User: The target is nucleoside 2-deoxyribosyltransferase from a Chloroflexota bacterium.

Target sequence: MKIVLTGPSATPYAREYISNAAATLRRSGHEVFVPHEGGWQAPETPSAADRFDFEATYQALREAGLLMAVLDGYTVDDAVAAQIGAFHAHAREGSYPRRIIGILHDTRVAGWDWSGGDRALTPQIRQSILELGQVYPSFRAAMDALESGGV

Starting minibinder: GLYIQVMENPDGNIIVDILDERGNEFAYEFDEQGNPLRLLVWEYDPDDDSDDYVIYPADEVEPYDLELYKRAKKLAIKYLNQ

Computed backbone of the complex, before any changes:
């Protein structure tokens, strides 16, 4: 499956996290585009370098059947939010089925079931994701959902 | 103040990622039992576009900054107990 895997990328650890998640998805047989890697191919050497390429990312968002997005942060990363919006717009144009899988770990801000409401996810982001998929509390939970729904 | 988030990496290890007001990053990694595995430290320099960071092995995690470690471990344990 062609997947865009996106998340915060401003710091070395944020980029390492996403690249490590991409490697796990690739070992499972998926084609994975990572915006900060700038392509579908893993870097030849482990690297936290930011190789963002706007045109490559734009085309990957058009080609992928799945957007997998790490939503962790004080707010959702603005590039991630823009990519969710663009991918959702392509899905509404109806060329083929598309899915969004969100990942949100931090329960202090998690949008699942807290008494204070969904303060971590604005309605625009939350409803864009829920129209096409779901938000999961960990990368492993998201992987389990992907494999179960892969029929 | 500090901005702190707790995540789980693909291997199932718990990450407590800490950003301070100056933009420095301290990423603590713990196993599923709460034992420290490593610490990544990145010191932000606005005049240097380097992503140079230091990785401390497990036995150097706690002594690097004891008070920060205690805070990170408390959050990792809280996450594990959910």

Expert: The structures and binding effects here are all model predictions, so experiments might show something different.

User: What does W42→F do in the binder's fourth strand?

Expert: W42 rests against the target's T11 and P12. The mutation gives a better predicted binder, which becomes the parent, the design that further mutations build on. F42 keeps only the P12 contact, while binder E8 gains a salt bridge to target R140 and binder L40 leaves target Y13. A single ring may fit more easily beside the proline.

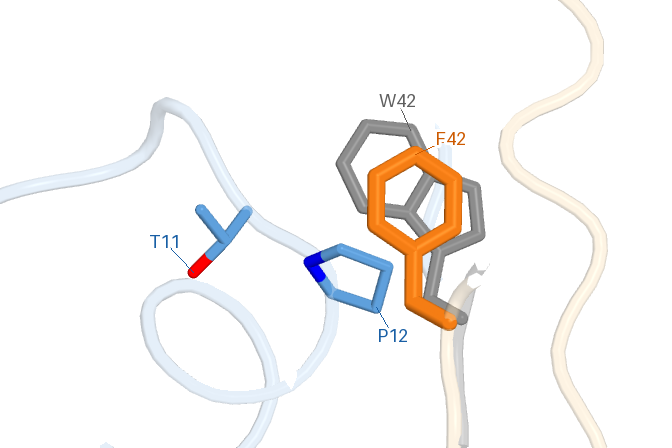
W42→F beside target T11 and P12, with the old side chain gray, the new one orange and target residues blue. Throughout, dashed lines are the polar contacts of just the one model drawn; the text goes by what most predictions agree on, which may be fewer bonds.

User: And E25→A, in the third strand?

Expert: E25 touches target T11 and Y13, hydrogen bonding to T11 and the Y13 backbone. This design is a much poorer predicted binder, with no reliable placement on the target. Alanine's side chain cannot form those bonds, which probably anchor the binder at the start of a target helix.

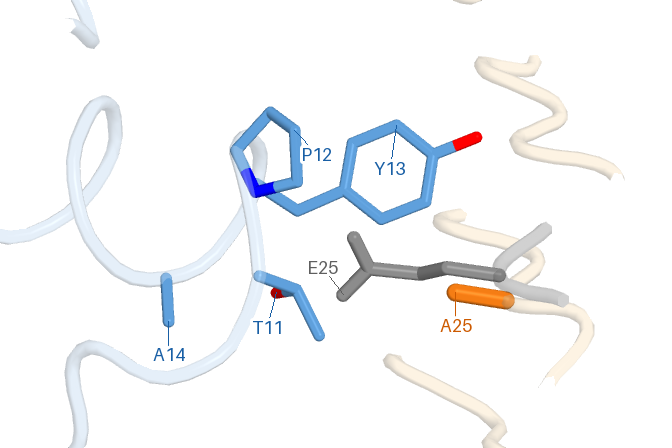
E25→A with target T11, P12, Y13 and A14.

User: What about R38→N?

Expert: R38, in the fourth strand, forms a salt bridge with target E16. Asparagine makes a far poorer predicted binder. It holds no lasting contact, presumably because it is short and uncharged, and a new hydrogen bond from binder Y53 to E16 does not appear to compensate.

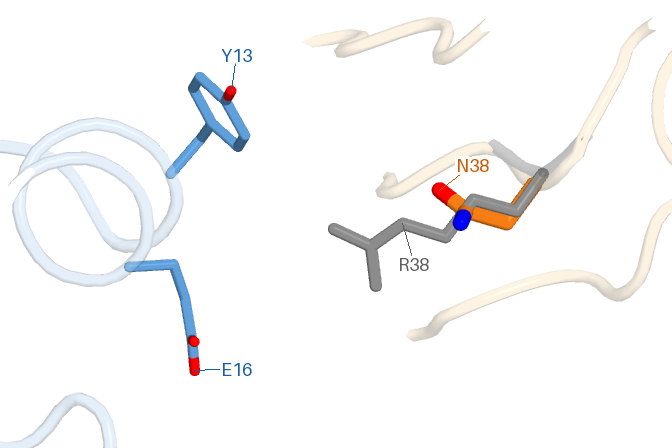
R38→N near target Y13 and E16.

User: How does A27→Y fare?

Expert: A27 lies in the third strand, against target Y13. The result is a much poorer predicted binder whose position on the target is uncertain. The space beside Y13 probably fits a methyl group but not another ring.

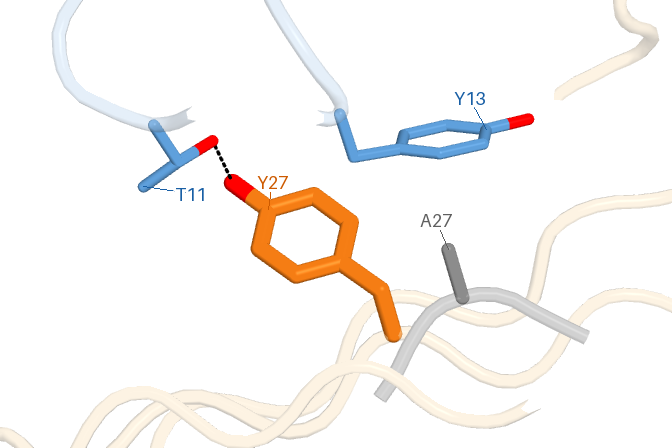
A27→Y near target T11 and Y13.

User: What happens with E25→N?

Expert: The parent's E25 bonds to target T11 and the Y13 backbone. With asparagine, the design is a far poorer predicted binder. N25 keeps the backbone bond and touches target T11 and P12, but loses the T11 hydrogen bond. The binder also shifts, and its Y3 lets go of target G73 and the Y74 backbone. Glutamate's reach or charge seems to matter beyond mere polarity.

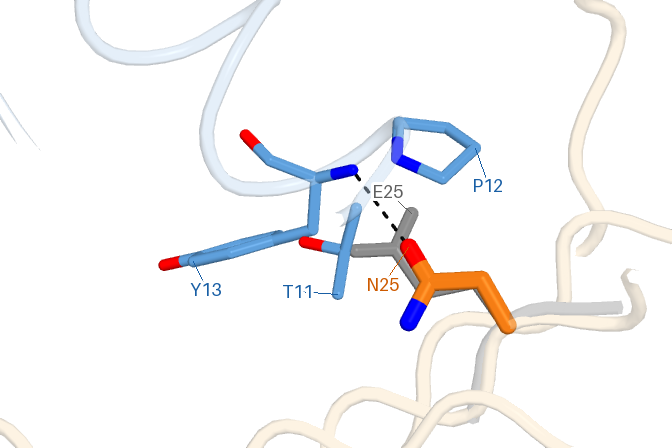
E25→N by target T11, P12 and Y13, with the old binder laid onto the new pose.

User: And L19→F, in the second strand?

Expert: L19 only grazes target T11. Phenylalanine yields a better predicted binder and is carried forward. It too just brushes T11, though binder L40 regains target Y13. The benefit may be indirect, as the contacts at position 19 do not explain it.

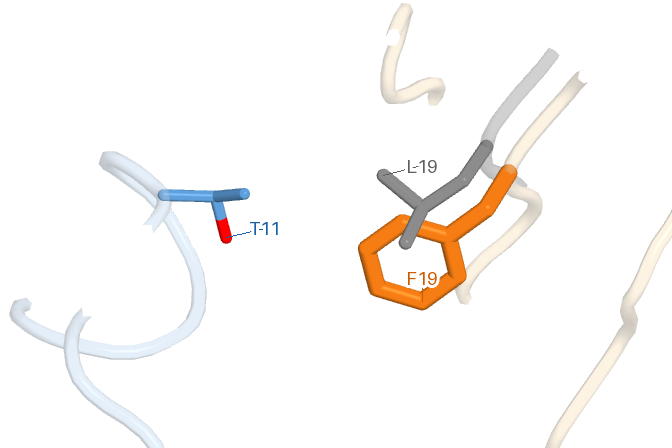
L19→F beside target T11.

User: What does E8→Q + F42→Y do?

Expert: E8, in the first strand, hydrogen bonds through its backbone to target Y17 and H105 and pairs with target R140. In this parent, F42 touches target T11 and P12. The design is about as good a predicted binder, so the parent stays. Q8 keeps the backbone bonds without the salt bridge, Y42 keeps P12, and binder Y79 and Q82 meet target V109. The salt bridge may be dispensable, although the mutations could offset each other.

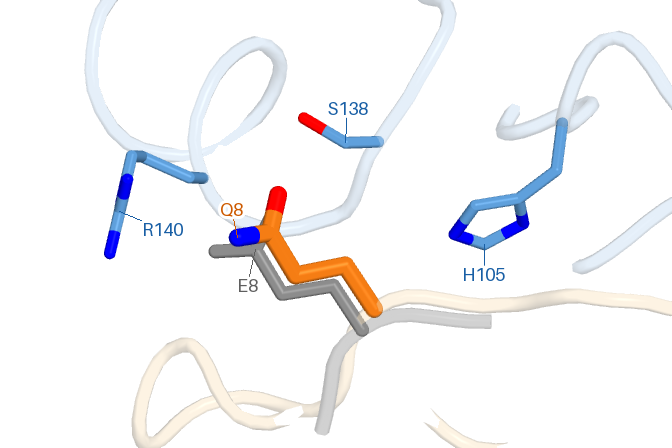
E8→Q with target H105, S138 and R140.

User: How about L40→Y?

Expert: L40, in the fourth strand, leans on target Y13. Tyrosine makes a poorer predicted binder. It still touches Y13, but binder R38 loses its salt bridge to target E16, which bonds to binder Y53 instead. The larger ring may disturb that neighboring charge pair.

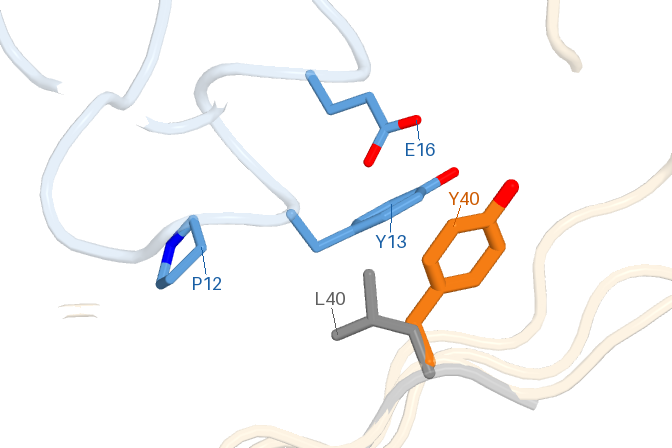
L40→Y with target P12, Y13 and E16.

User: And I4→Y + F19→N?

Expert: I4, in the first strand, has no stable target contact in this parent, and F19 skims target T11. Together the mutations give a poorer predicted binder. Y4 scarcely reaches target A110, N19 still skims T11, and binder P10 loses target N20. These small differences offer no clear explanation, and neither mutation can be blamed alone.

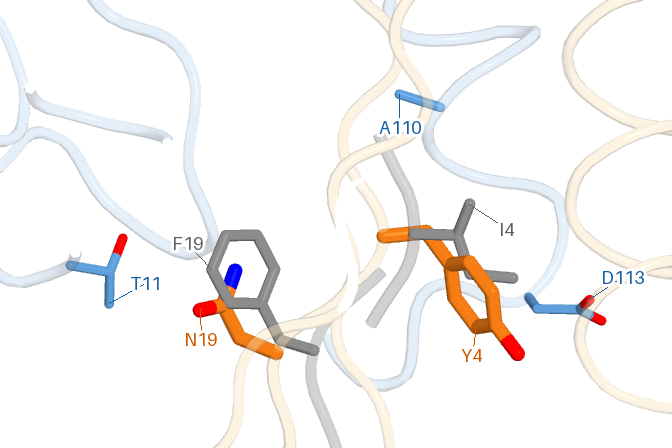
I4→Y + F19→N with target T11, A110 and D113.

User: What comes of D17→E + D51→M?

Expert: Binder D17, in the second strand, lightly touches target Y13, while the loop residue D51 forms a salt bridge with target R15. This is a much poorer predicted binder, lacking any dependable bound arrangement. Losing the charge opposite R15 is a plausible cause, but the longer side chain at 17 could also contribute.

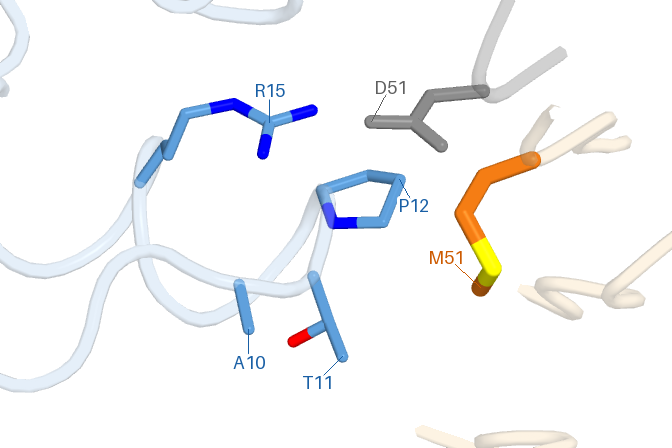
D51→M near target A10, T11, P12 and R15, with the variant laid onto the earlier design's pose.

User: What about N9→R?

Expert: N9, in the first strand, sits against target Y17. Arginine produces a far poorer predicted binder. Yet it keeps Y17, adds a salt bridge to target E16 and hydrogen bonds to target N20, which binder P10 no longer touches. The contacts do not explain so large a drop, and they show that added interactions need not improve a design.

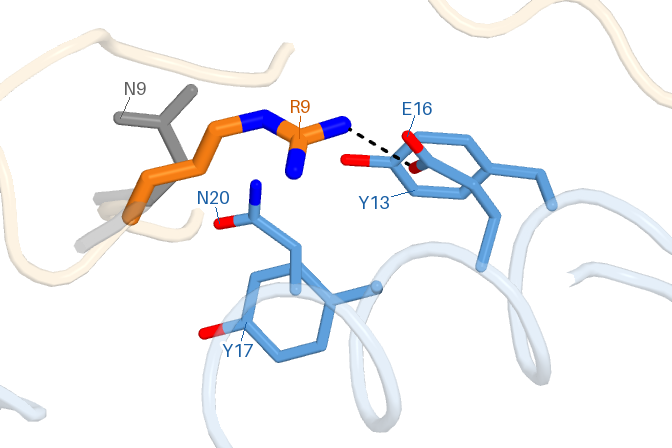
N9→R among target Y13, E16, Y17 and N20.

User: How does Q5→R + M7→F fare?

Expert: Both lie in the first strand. Q5 bonds to the backbone of target G73, and M7 touches target Y13, Y17, D72 and H105. The pair makes a better predicted binder and the new parent. R5 forms a salt bridge with D72, while F7 nestles among Y13, Y17 and H105. The binder shifts, its D11 bonding to target N20 and its Y3 losing its bonds to target G73 and Y74. Charge pairing and aromatic packing may both help, but their effects cannot be separated.

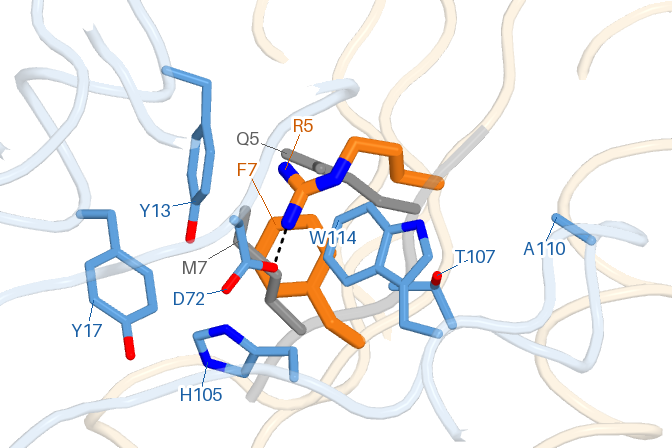
Q5→R + M7→F with target residues including Y13, Y17, D72 and H105.

User: And K78→L, in the second helix?

Expert: K78 lies against target V109. The design is neither a better nor a poorer predicted binder, so lysine stays. Leucine makes the same contact, suggesting that either side chain's hydrocarbon portion suffices.

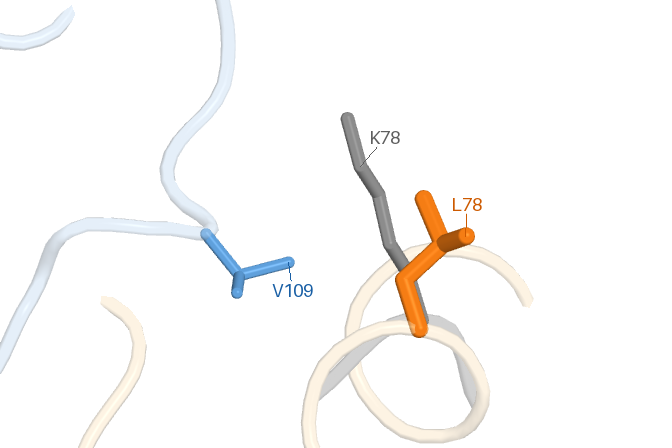
K78→L beside target V109.

User: What does D17→Y + E25→A do?

Expert: Binder D17 grazes target Y13, and E25 touches that residue and bonds to its backbone. A much poorer predicted binder results, with no trustworthy docking position. E25→A alone had the same effect on an earlier parent, so it could account for this, leaving the tyrosine's role unknown.

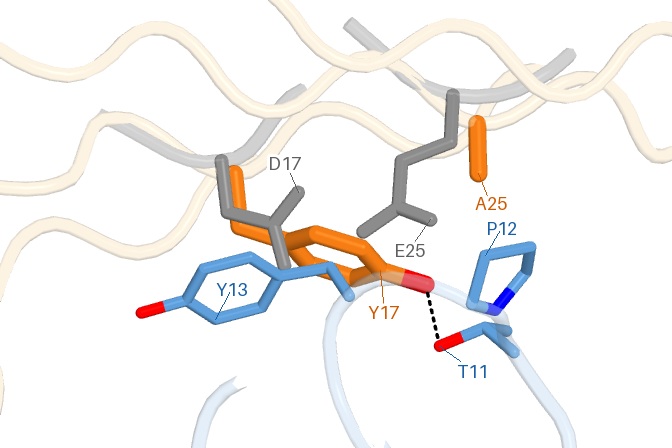
D17→Y + E25→A near target T11, P12 and Y13.

User: What happens with I15→R?

Expert: I15, in the second strand, presses against target Y13. The mutant is a far poorer predicted binder, and its placement is unresolved. A long, charged side chain probably disrupts the nonpolar surface that receives the Y13 ring.

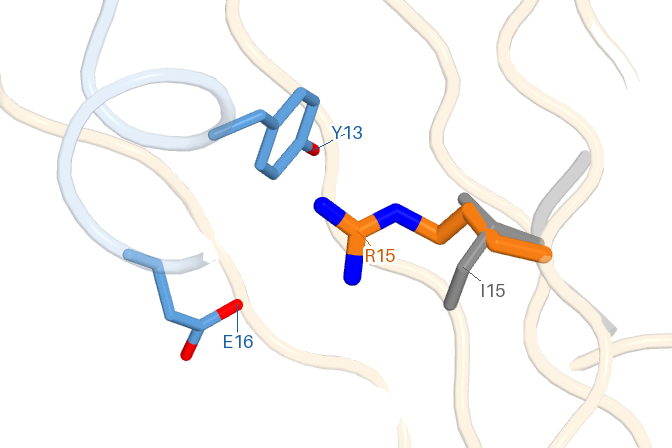
I15→R near target Y13 and E16.

User: How about F7→W?

Expert: F7 contacts target Y13, Y17 and H105. Tryptophan makes this a much poorer predicted binder. It keeps Y17 but trades the other two for target V70 and D72. Binder R5 loses its D72 salt bridge, and binder D11 and L40 lose their holds on target N20 and Y13. The double ring seems too large to sit where phenylalanine does.

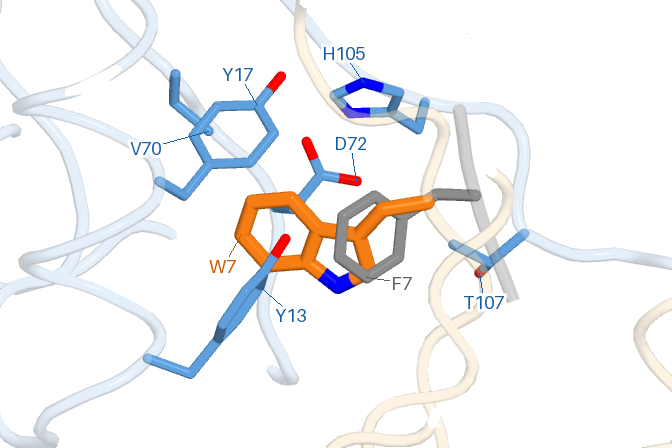
F7→W among target Y13, Y17, V70, D72, H105 and T107.

User: And I4→V?

Expert: In this parent, I4 touches target A110. Valine gives a poorer predicted binder. It meets target W112 instead, as do binder L2, I18 and R71. Isoleucine's extra carbon may help it reach A110, though the contacts leave the cause uncertain.

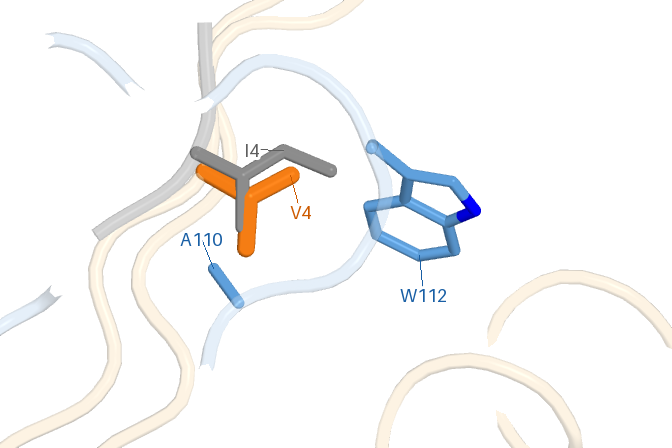
I4→V with target A110 and W112.

User: Which design comes out best overall?

Expert: The one carrying Q5→R + M7→F + L19→F + W42→F. It is a far better predicted binder than the starting design, with a confidently modelled interface.

Its sequence: GLYIRVFENPDGNIIVDIFDERGNEFAYEFDEQGNPLRLLVFEYDPDDDSDDYVIYPADEVEPYDLELYKRAKKLAIKYLNQ

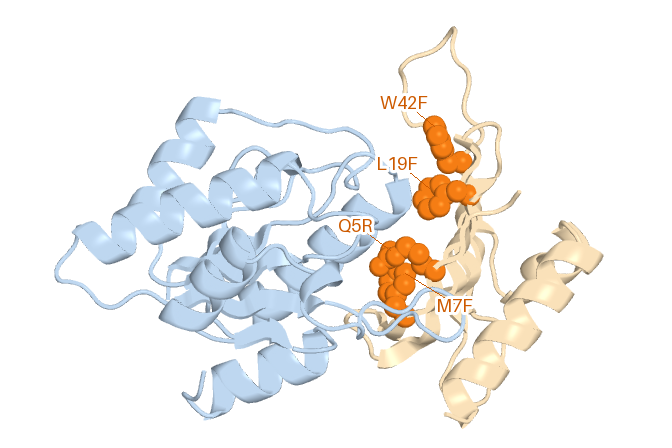
The whole final complex, with the target pale blue, the binder pale orange and side chains that differ from the start as orange spheres.

User: What does this target want from a binder?

Expert: The predictions favor a snug, mostly nonpolar surface around target P12, Y13 and Y17, formed by binder F7, I15, a small A27, L40 and F42. Phenylalanine is also favored at binder position 19, for unclear reasons, and isoleucine over valine at 4.

Around that surface, they favor matched polar partners: binder E25 at the backbone of target Y13, and binder R38 opposite target E16. Binder R5 opposite target D72 and binder D51 opposite target R15 also look useful, though both were changed only in paired mutations. Binder position 8 bonds to target H105 through its backbone and appears more tolerant, as does position 78 beside target V109.

The predictions argue against shortening and neutralizing binder E25 or R38, placing arginine at 9 or 15, and crowding target Y13 with tryptophan at 7 or tyrosine at 27 or 40.